# Changing a minibinder against a DUF7253 domain-containing protein

The target was a DUF7253 domain-containing protein: MAKFWGKFGFVETAETVPGVWTDVETERDYTGDLLRNSARWEAEDKTNGDIVVNNHISVVMDDWISDPEHLSALRWVKFGNAHTKWAVTSVTMDWPRVTINLGGEYKR

The starting binder was: DDDDDDEEIERLLDNAARVLRSLQNYLDNPQVVEMLRNMQSYLRSLLRRVRGNERLRRRIIRLLRQIQNMLYQARRRRRRRRRRRRRRQ

Folding the sequences together gives this model.
């Protein structure tokens, strides 16, 4: 039984002043379940030289992530206190849970 | 503490209501339709587990009715978009 705890990163573009658009980042702590089957990431890591994390994270929706606009803004996941941002490749809404699929390292 | 299950269910229903309100703007999205169906199934199962609380049961039934209406509207929006594209001739 594998547990997840870490941070989800959300990025939304907002007009902070008239005519100026900036990316607003929000990080929030989440806990949940981590699926440890990552056989595909090992093959890709070996072949391409890129590091890819193909993990599945399941969390219970809170007030923030239950909003489809916030969920669509989800861009990265950090494990524990690590600083590495792992890119979110897809999200599945299975209320009251959300499943998040990760890929390679997040690039701005 | 005495009614922890009922309080947890209340919070879940509050969450469902907020989610449904937000989903009204995304009825063209197939993933949203899939989530509405999942919510419907979950709430039907929950209805059986709260037999002794009529207020919660009525609230669940209201949410199920709202989901049914939203699924109907999602089908209508898809049909209207297809008709508009074909009328471009």

Every structure and outcome here came from computer prediction, and none was confirmed by experiment.

## Leu12Tyr + Asn15Ile

With Leu12Tyr + Asn15Ile, affinity was predicted to fall below that of the starting design. On the binder's first helix, Leu12 had rested against target Trp95 and Pro96, while Asn15 hydrogen-bonded to that tryptophan. Isoleucine's side chain cannot make such a bond, a possible cost, but no reliable complex emerged to check.

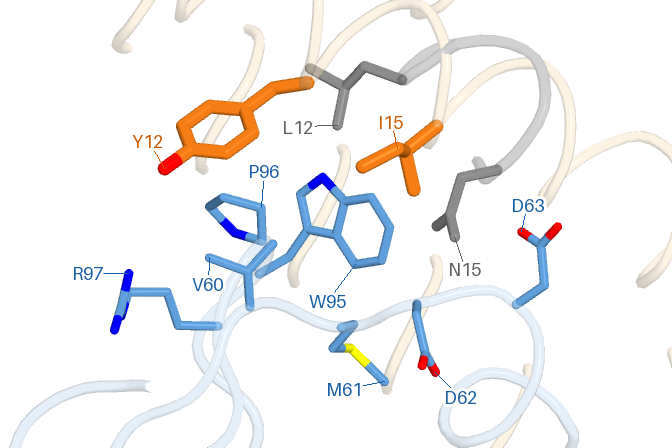
Leu12Tyr and Asn15Ile, with old side chains gray and new ones orange, near target Met61, Trp95 and Pro96 in blue. Dashes in these pictures mark polar contacts in a single prediction; the text goes by what most predictions agree on, which may be fewer bonds.

## Leu12Met + Ala16Ile + Val19Tyr + Gln31Lys

In the modelling, these four changes appeared to compromise binding. Binder Leu12 and Ala16 had touched target Trp95, Val19 had met target Ser66, and Gln31 had no steady partner. Larger residues at 16 and 19 may have crowded the interface, though their placement was uncertain.

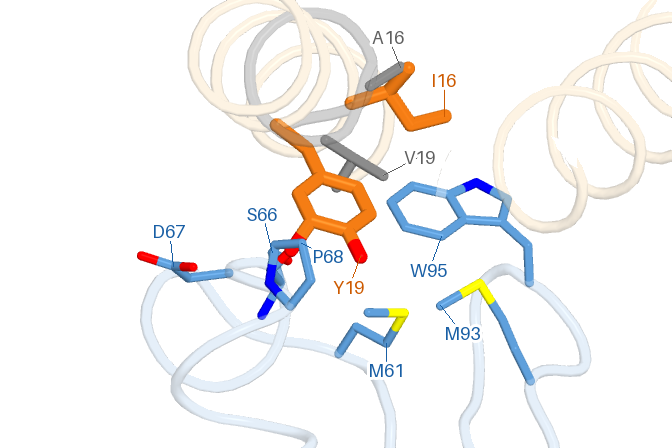
Ala16Ile and Val19Tyr near target Ser66 and Trp95.

## Tyr26Lys + Met35Leu

All told, the Tyr26Lys + Met35Leu design was predicted to bind far more strongly, and both changes were carried forward. In the binder's loop, Tyr26 had contacted target Pro68 and Glu69; lysine instead formed a salt bridge with target Asp67, pairing opposite charges. On the second helix, Leu35 kept target Met61 but gave up methionine's contacts with target Met93 and Trp95. Binder Asn29 and Val32 now met target Pro68, which binder Leu23 left. The salt bridge was a tempting explanation, but neither change was tried alone.

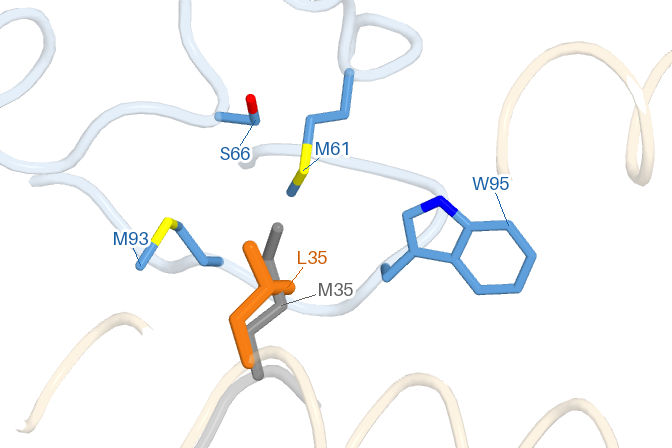
Met35Leu near target Met61, Met93 and Trp95, with the old binder laid onto the new pose.

## Ala16Ile + Tyr42Gln

So, Ala16Ile + Tyr42Gln versus the best design so far: predicted binding was far weaker, with no dependable pose. Both original residues had touched target Trp95, and Tyr42 also met target Pro96. Crowding the tryptophan or removing its aromatic partner could have been responsible.

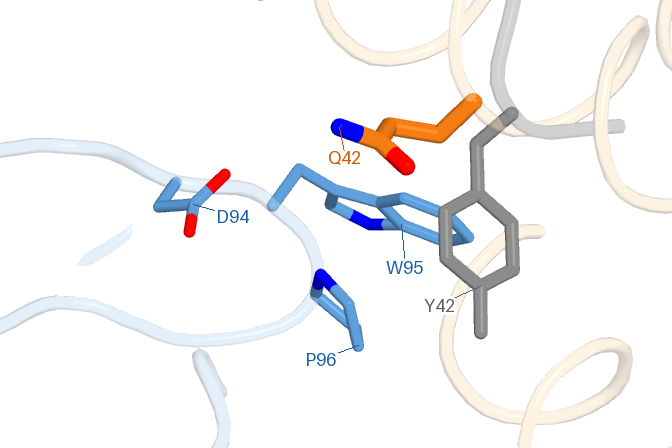
Tyr42Gln near target Trp95 and Pro96.

## Gln31Glu + Tyr42Leu

Given Gln31Glu + Tyr42Leu, affinity was expected to decrease. Binder position 31 touched target Pro68 before and after, although Asn29 lost that contact. Leu42 held target Trp95 but no longer reached Pro96, suggesting that a ring spanned this pair better.

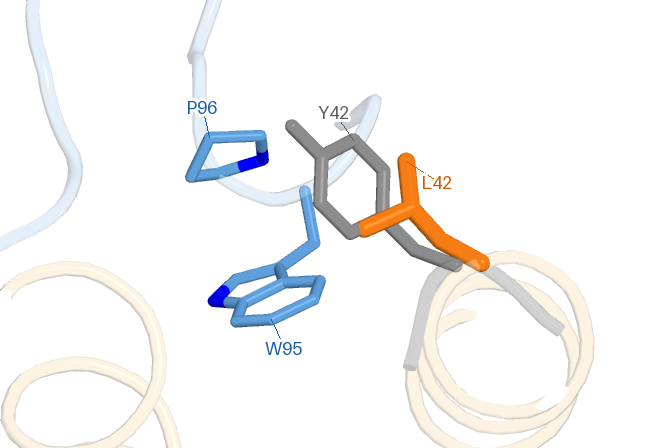
Tyr42Leu beside target Trp95 and Pro96.

## Val32Phe + Asn38Ile + Met39Leu + Tyr42Phe

By the calculations, this set appeared to compromise binding severely, and the binder could not be placed reliably. Its Val32 had touched target Pro68, and Met39 and Tyr42 had lain against target Trp95. Binder Asn38 had hydrogen-bonded to target Asp94 and the Trp95 backbone, which isoleucine's side chain could not do.

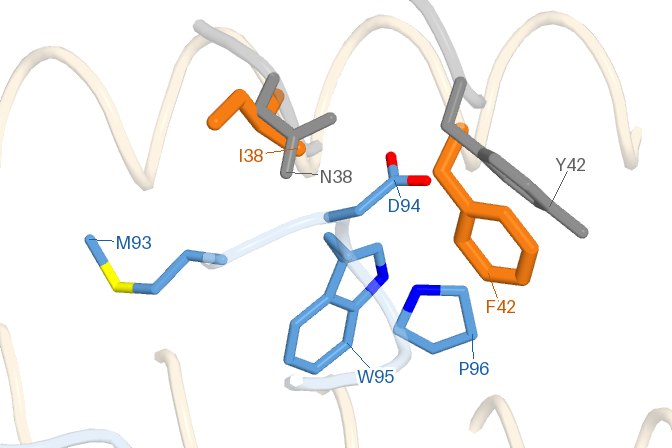
Asn38Ile and Tyr42Phe near target Asp94, Trp95 and Pro96.

## Val19Leu + Leu35Asn

Overall, the Val19Leu + Leu35Asn design was modelled as binding more weakly. Leu19 kept target Met61 but lost Ser66. Asn35 touched target Met93 as well as Met61, yet a polar amide probably suited those greasy side chains poorly. Hydrogen bonds from binder Ser22 to target Ser66 and binder Asn38 to target Asp94 also disappeared.

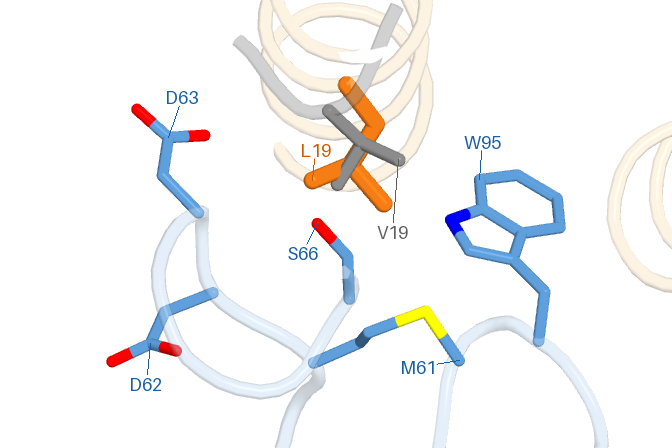
Val19Leu near target Met61 and Ser66.

## Arg18Tyr + Leu43Met

Against the best design so far, Arg18Tyr + Leu43Met gave much weaker computed binding. Arg18 had only grazed target Asp63, whereas tyrosine settled against it; position 43 stayed on target Trp95. Elsewhere, binder Val19, Ser22 and Asn29 lost target Met61, Ser66 and Pro68, respectively. Those losses, or removing positive charge beside an aspartate, may have mattered.

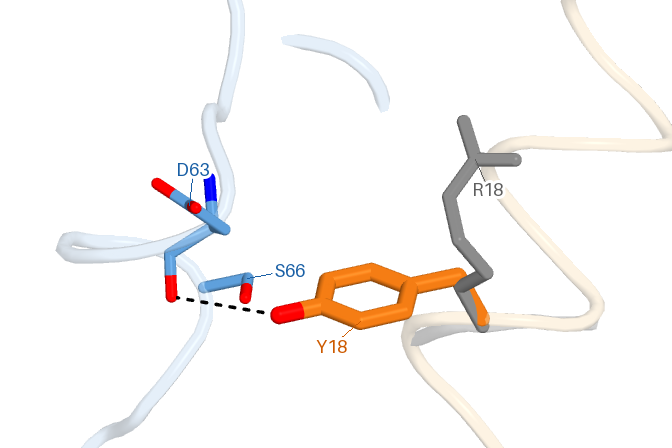
Arg18Tyr near target Asp63 and Ser66, with the old binder laid onto the new pose.

## Val19Trp + Ser22His + Asn38His + Met39Thr

With these four changes, affinity was predicted to drop sharply. Binder Val19 and Ser22 had met target Ser66, and binder Asn38 and Met39 had met target Trp95. Bulky rings may have disrupted that fit, but there was no trustworthy structure to inspect.

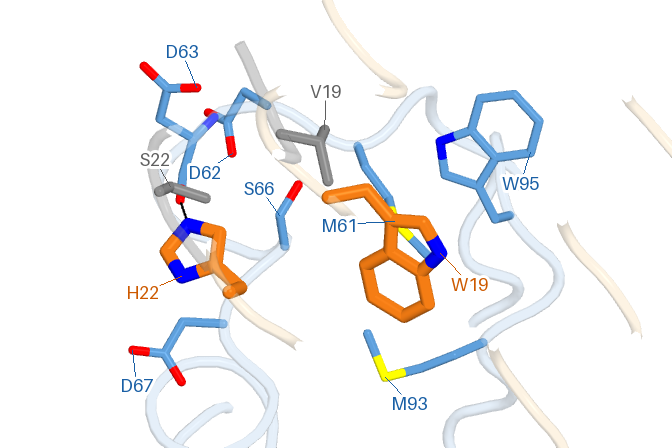
Val19Trp and Ser22His near target Met61 and Ser66.

## Val19Met + Leu23Ser + Asn29Lys + Met39Arg

As modelled, this combination appeared to harm binding greatly, leaving the pose unresolved. Binder Val19 and, faintly, Leu23 had touched target Ser66, while Asn29 met target Pro68. Met39 had lain against target Trp95, where burying a charged arginine could have been costly.

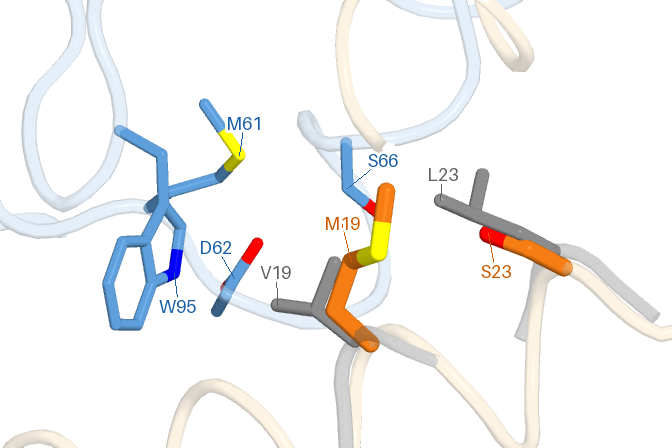
Val19Met and Leu23Ser near target Met61 and Ser66, with the variant laid onto the earlier design's pose.

## Val19Ile + Arg51Ala

All told, the Val19Ile + Arg51Ala design was predicted to bind more strongly, and both changes stayed. Ile19 retained target Met61 and Ser66 and added Asp62, although binder Ser22 lost its hydrogen bond. Isoleucine keeps valine's branching near the backbone and adds a carbon, plausibly filling the space better. Loop position 51 had no steady target contact either way, but an indirect contribution remained possible.

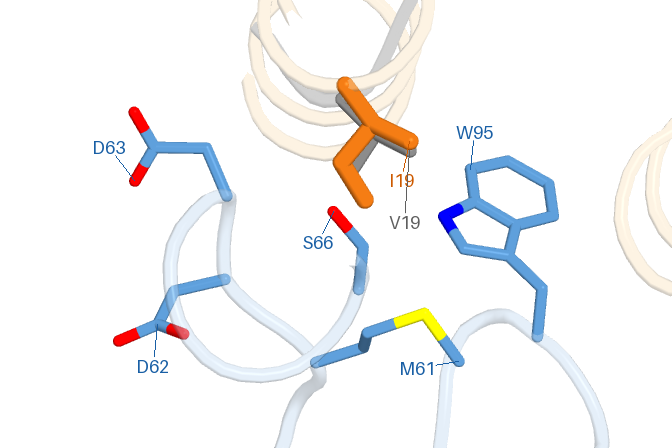
Val19Ile near target Met61, Asp62 and Ser66.

## Leu35Phe + Leu43Val

So, Leu35Phe + Leu43Val versus the best design so far: modelled binding was weaker. Leu35 by now touched target Met61, Ser66 and Met93; phenylalanine traded the serine for target Trp95. Position 43 still met that tryptophan, but binder Asn38 stopped packing against it, perhaps displaced by the new ring.

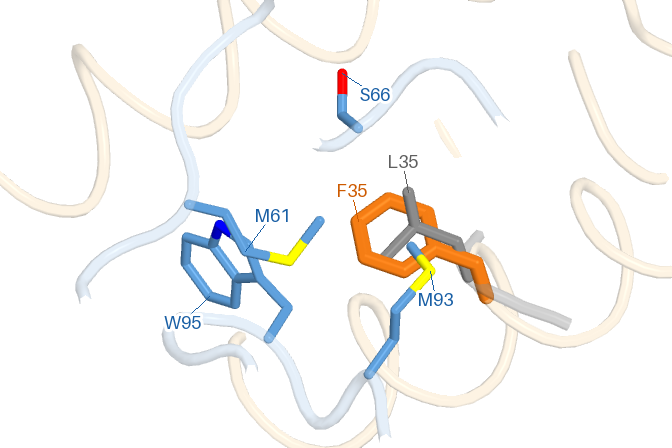
Leu35Phe among target Met61, Ser66, Met93 and Trp95.

## Leu12Trp + Leu23Ser + Lys26Arg + Asn38Gly

With this set, affinity was expected to decline. Trp12 preserved the contacts with target Trp95 and Pro96, and Arg26 kept the salt bridge while adding a hydrogen bond to target Ser66. Ser23 lost a marginal contact. Gly38 surrendered all of asparagine's hold on target Asp94 and Trp95, the likeliest cost.

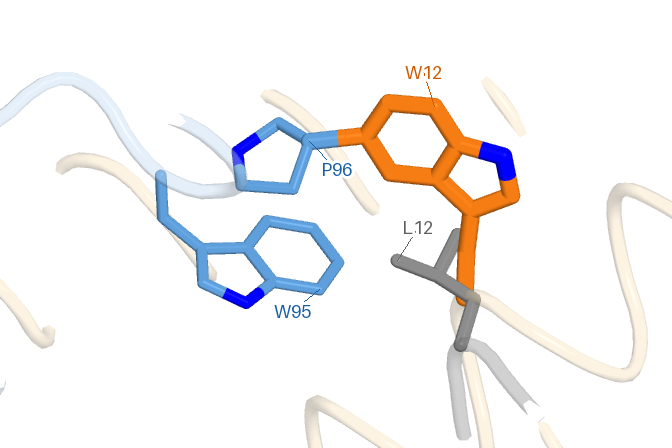
Leu12Trp beside target Trp95 and Pro96.

## Leu12Val + Val32Phe + Asn38Ile + Tyr42Val

According to the prediction, these changes appeared to weaken binding drastically, and no convincing complex formed. Binder Leu12 and Tyr42 had covered target Trp95 and Pro96, which valines may have been too short to reach. The design also removed the amide at 38 and enlarged position 32, previously against target Pro68.

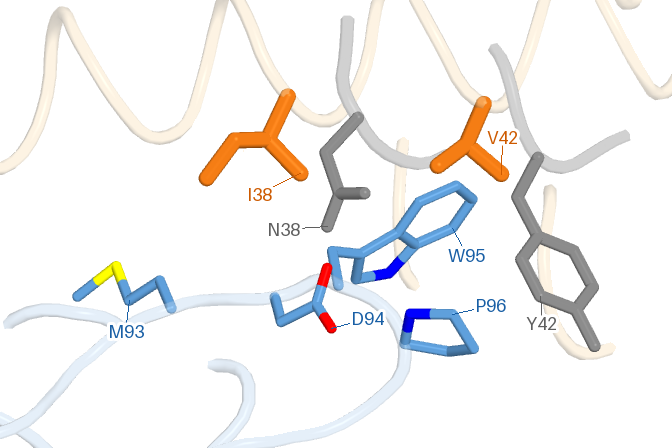
Asn38Ile and Tyr42Val near target Asp94, Trp95 and Pro96.

## Arg18Lys + Asn38Gln + Ser45Gly + Arg86Gly

Taken together, these four changes gave stronger predicted binding and were kept. Asn38 had hydrogen-bonded to target Asp94 and the Trp95 backbone. Glutamine, one carbon longer, bonded to the backbones of both target Met93 and Trp95 while resting against Asp94. That reach may have helped, though it was never isolated. Lys18, like arginine, only brushed target Asp63, and positions 45 and 86 had no steady partners before or after. Binder Leu35 gained target Trp95, binder Asn15 lost its bond to it, and Ile19 left target Met61.

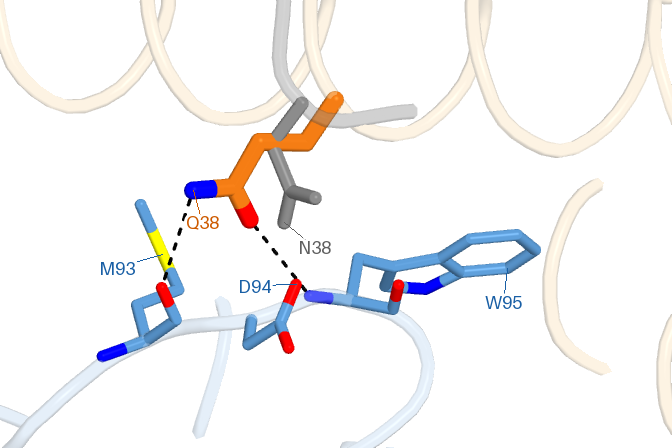
Asn38Gln beside target Met93, Asp94 and Trp95.

## Ala16Gly + Asn29Tyr + Leu35Val + Tyr42Phe

Set against the best design so far, this one was computed to bind more weakly. Tyr29 kept target Pro68 and added a hydrogen bond to Glu69, and Phe42 retained tyrosine's partners. However, Gly16 scarcely reached target Trp95, and Val35 only skimmed target Met61. Binder Asn15 regained target Trp95, while Ile19 exchanged target Asp63 and Ser66 for Met61. The packing lost with shorter side chains probably outweighed the gains.

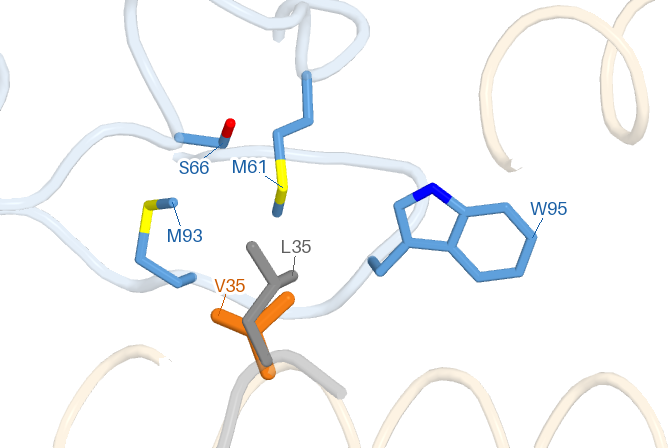
Leu35Val among target Met61, Ser66, Met93 and Trp95.

## The resulting binder and what this target wanted

The best design overall carried Arg18Lys + Val19Ile + Tyr26Lys + Met35Leu + Asn38Gln + Ser45Gly + Arg51Ala + Arg86Gly. Its interface was modelled with confidence, and its predicted binding was far stronger than at the start.

Its sequence was: DDDDDDEEIERLLDNAAKILRSLQNKLDNPQVVELLRQMQSYLRGLLRRVAGNERLRRRIIRLLRQIQNMLYQARRRRRRRRRRRGRRQ

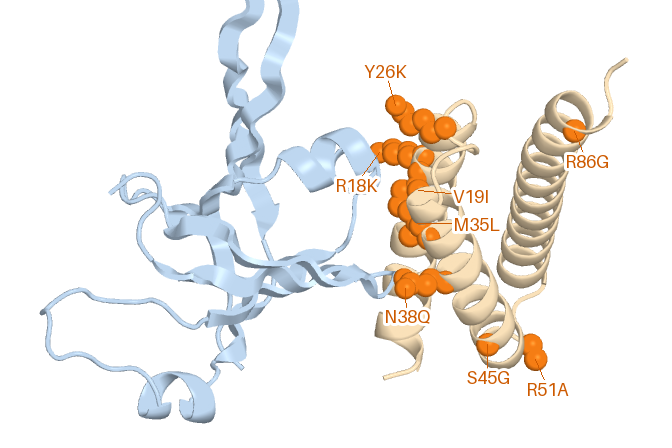
The final complex, with the target pale blue, the binder pale orange and the changed side chains as orange spheres.

Because changes always came in groups, the preferences at each position remained inferences. The predictions favored a largely hydrophobic surround for target Trp95 and Pro96, built from binder Leu12, a small Ala16, Met39, an aromatic Tyr42 and Leu43. They favored medium, branched side chains nearby: isoleucine at 19 against target Asp62, Asp63 and Ser66, and leucine at 35 between target Met61, Ser66, Met93 and Trp95. The preferred polar anchors were a positive charge at 26 for target Asp67 and an amide at 38, best as glutamine, for the target's strand backbone. Binder Asn29, Gln31 and Val32 covered target Pro68.

The predictions argued against large rings at 19, added bulk at 16 or 32, polar or shortened residues at 35 and 39, and giving up either the amide at 38 or the ring at 42.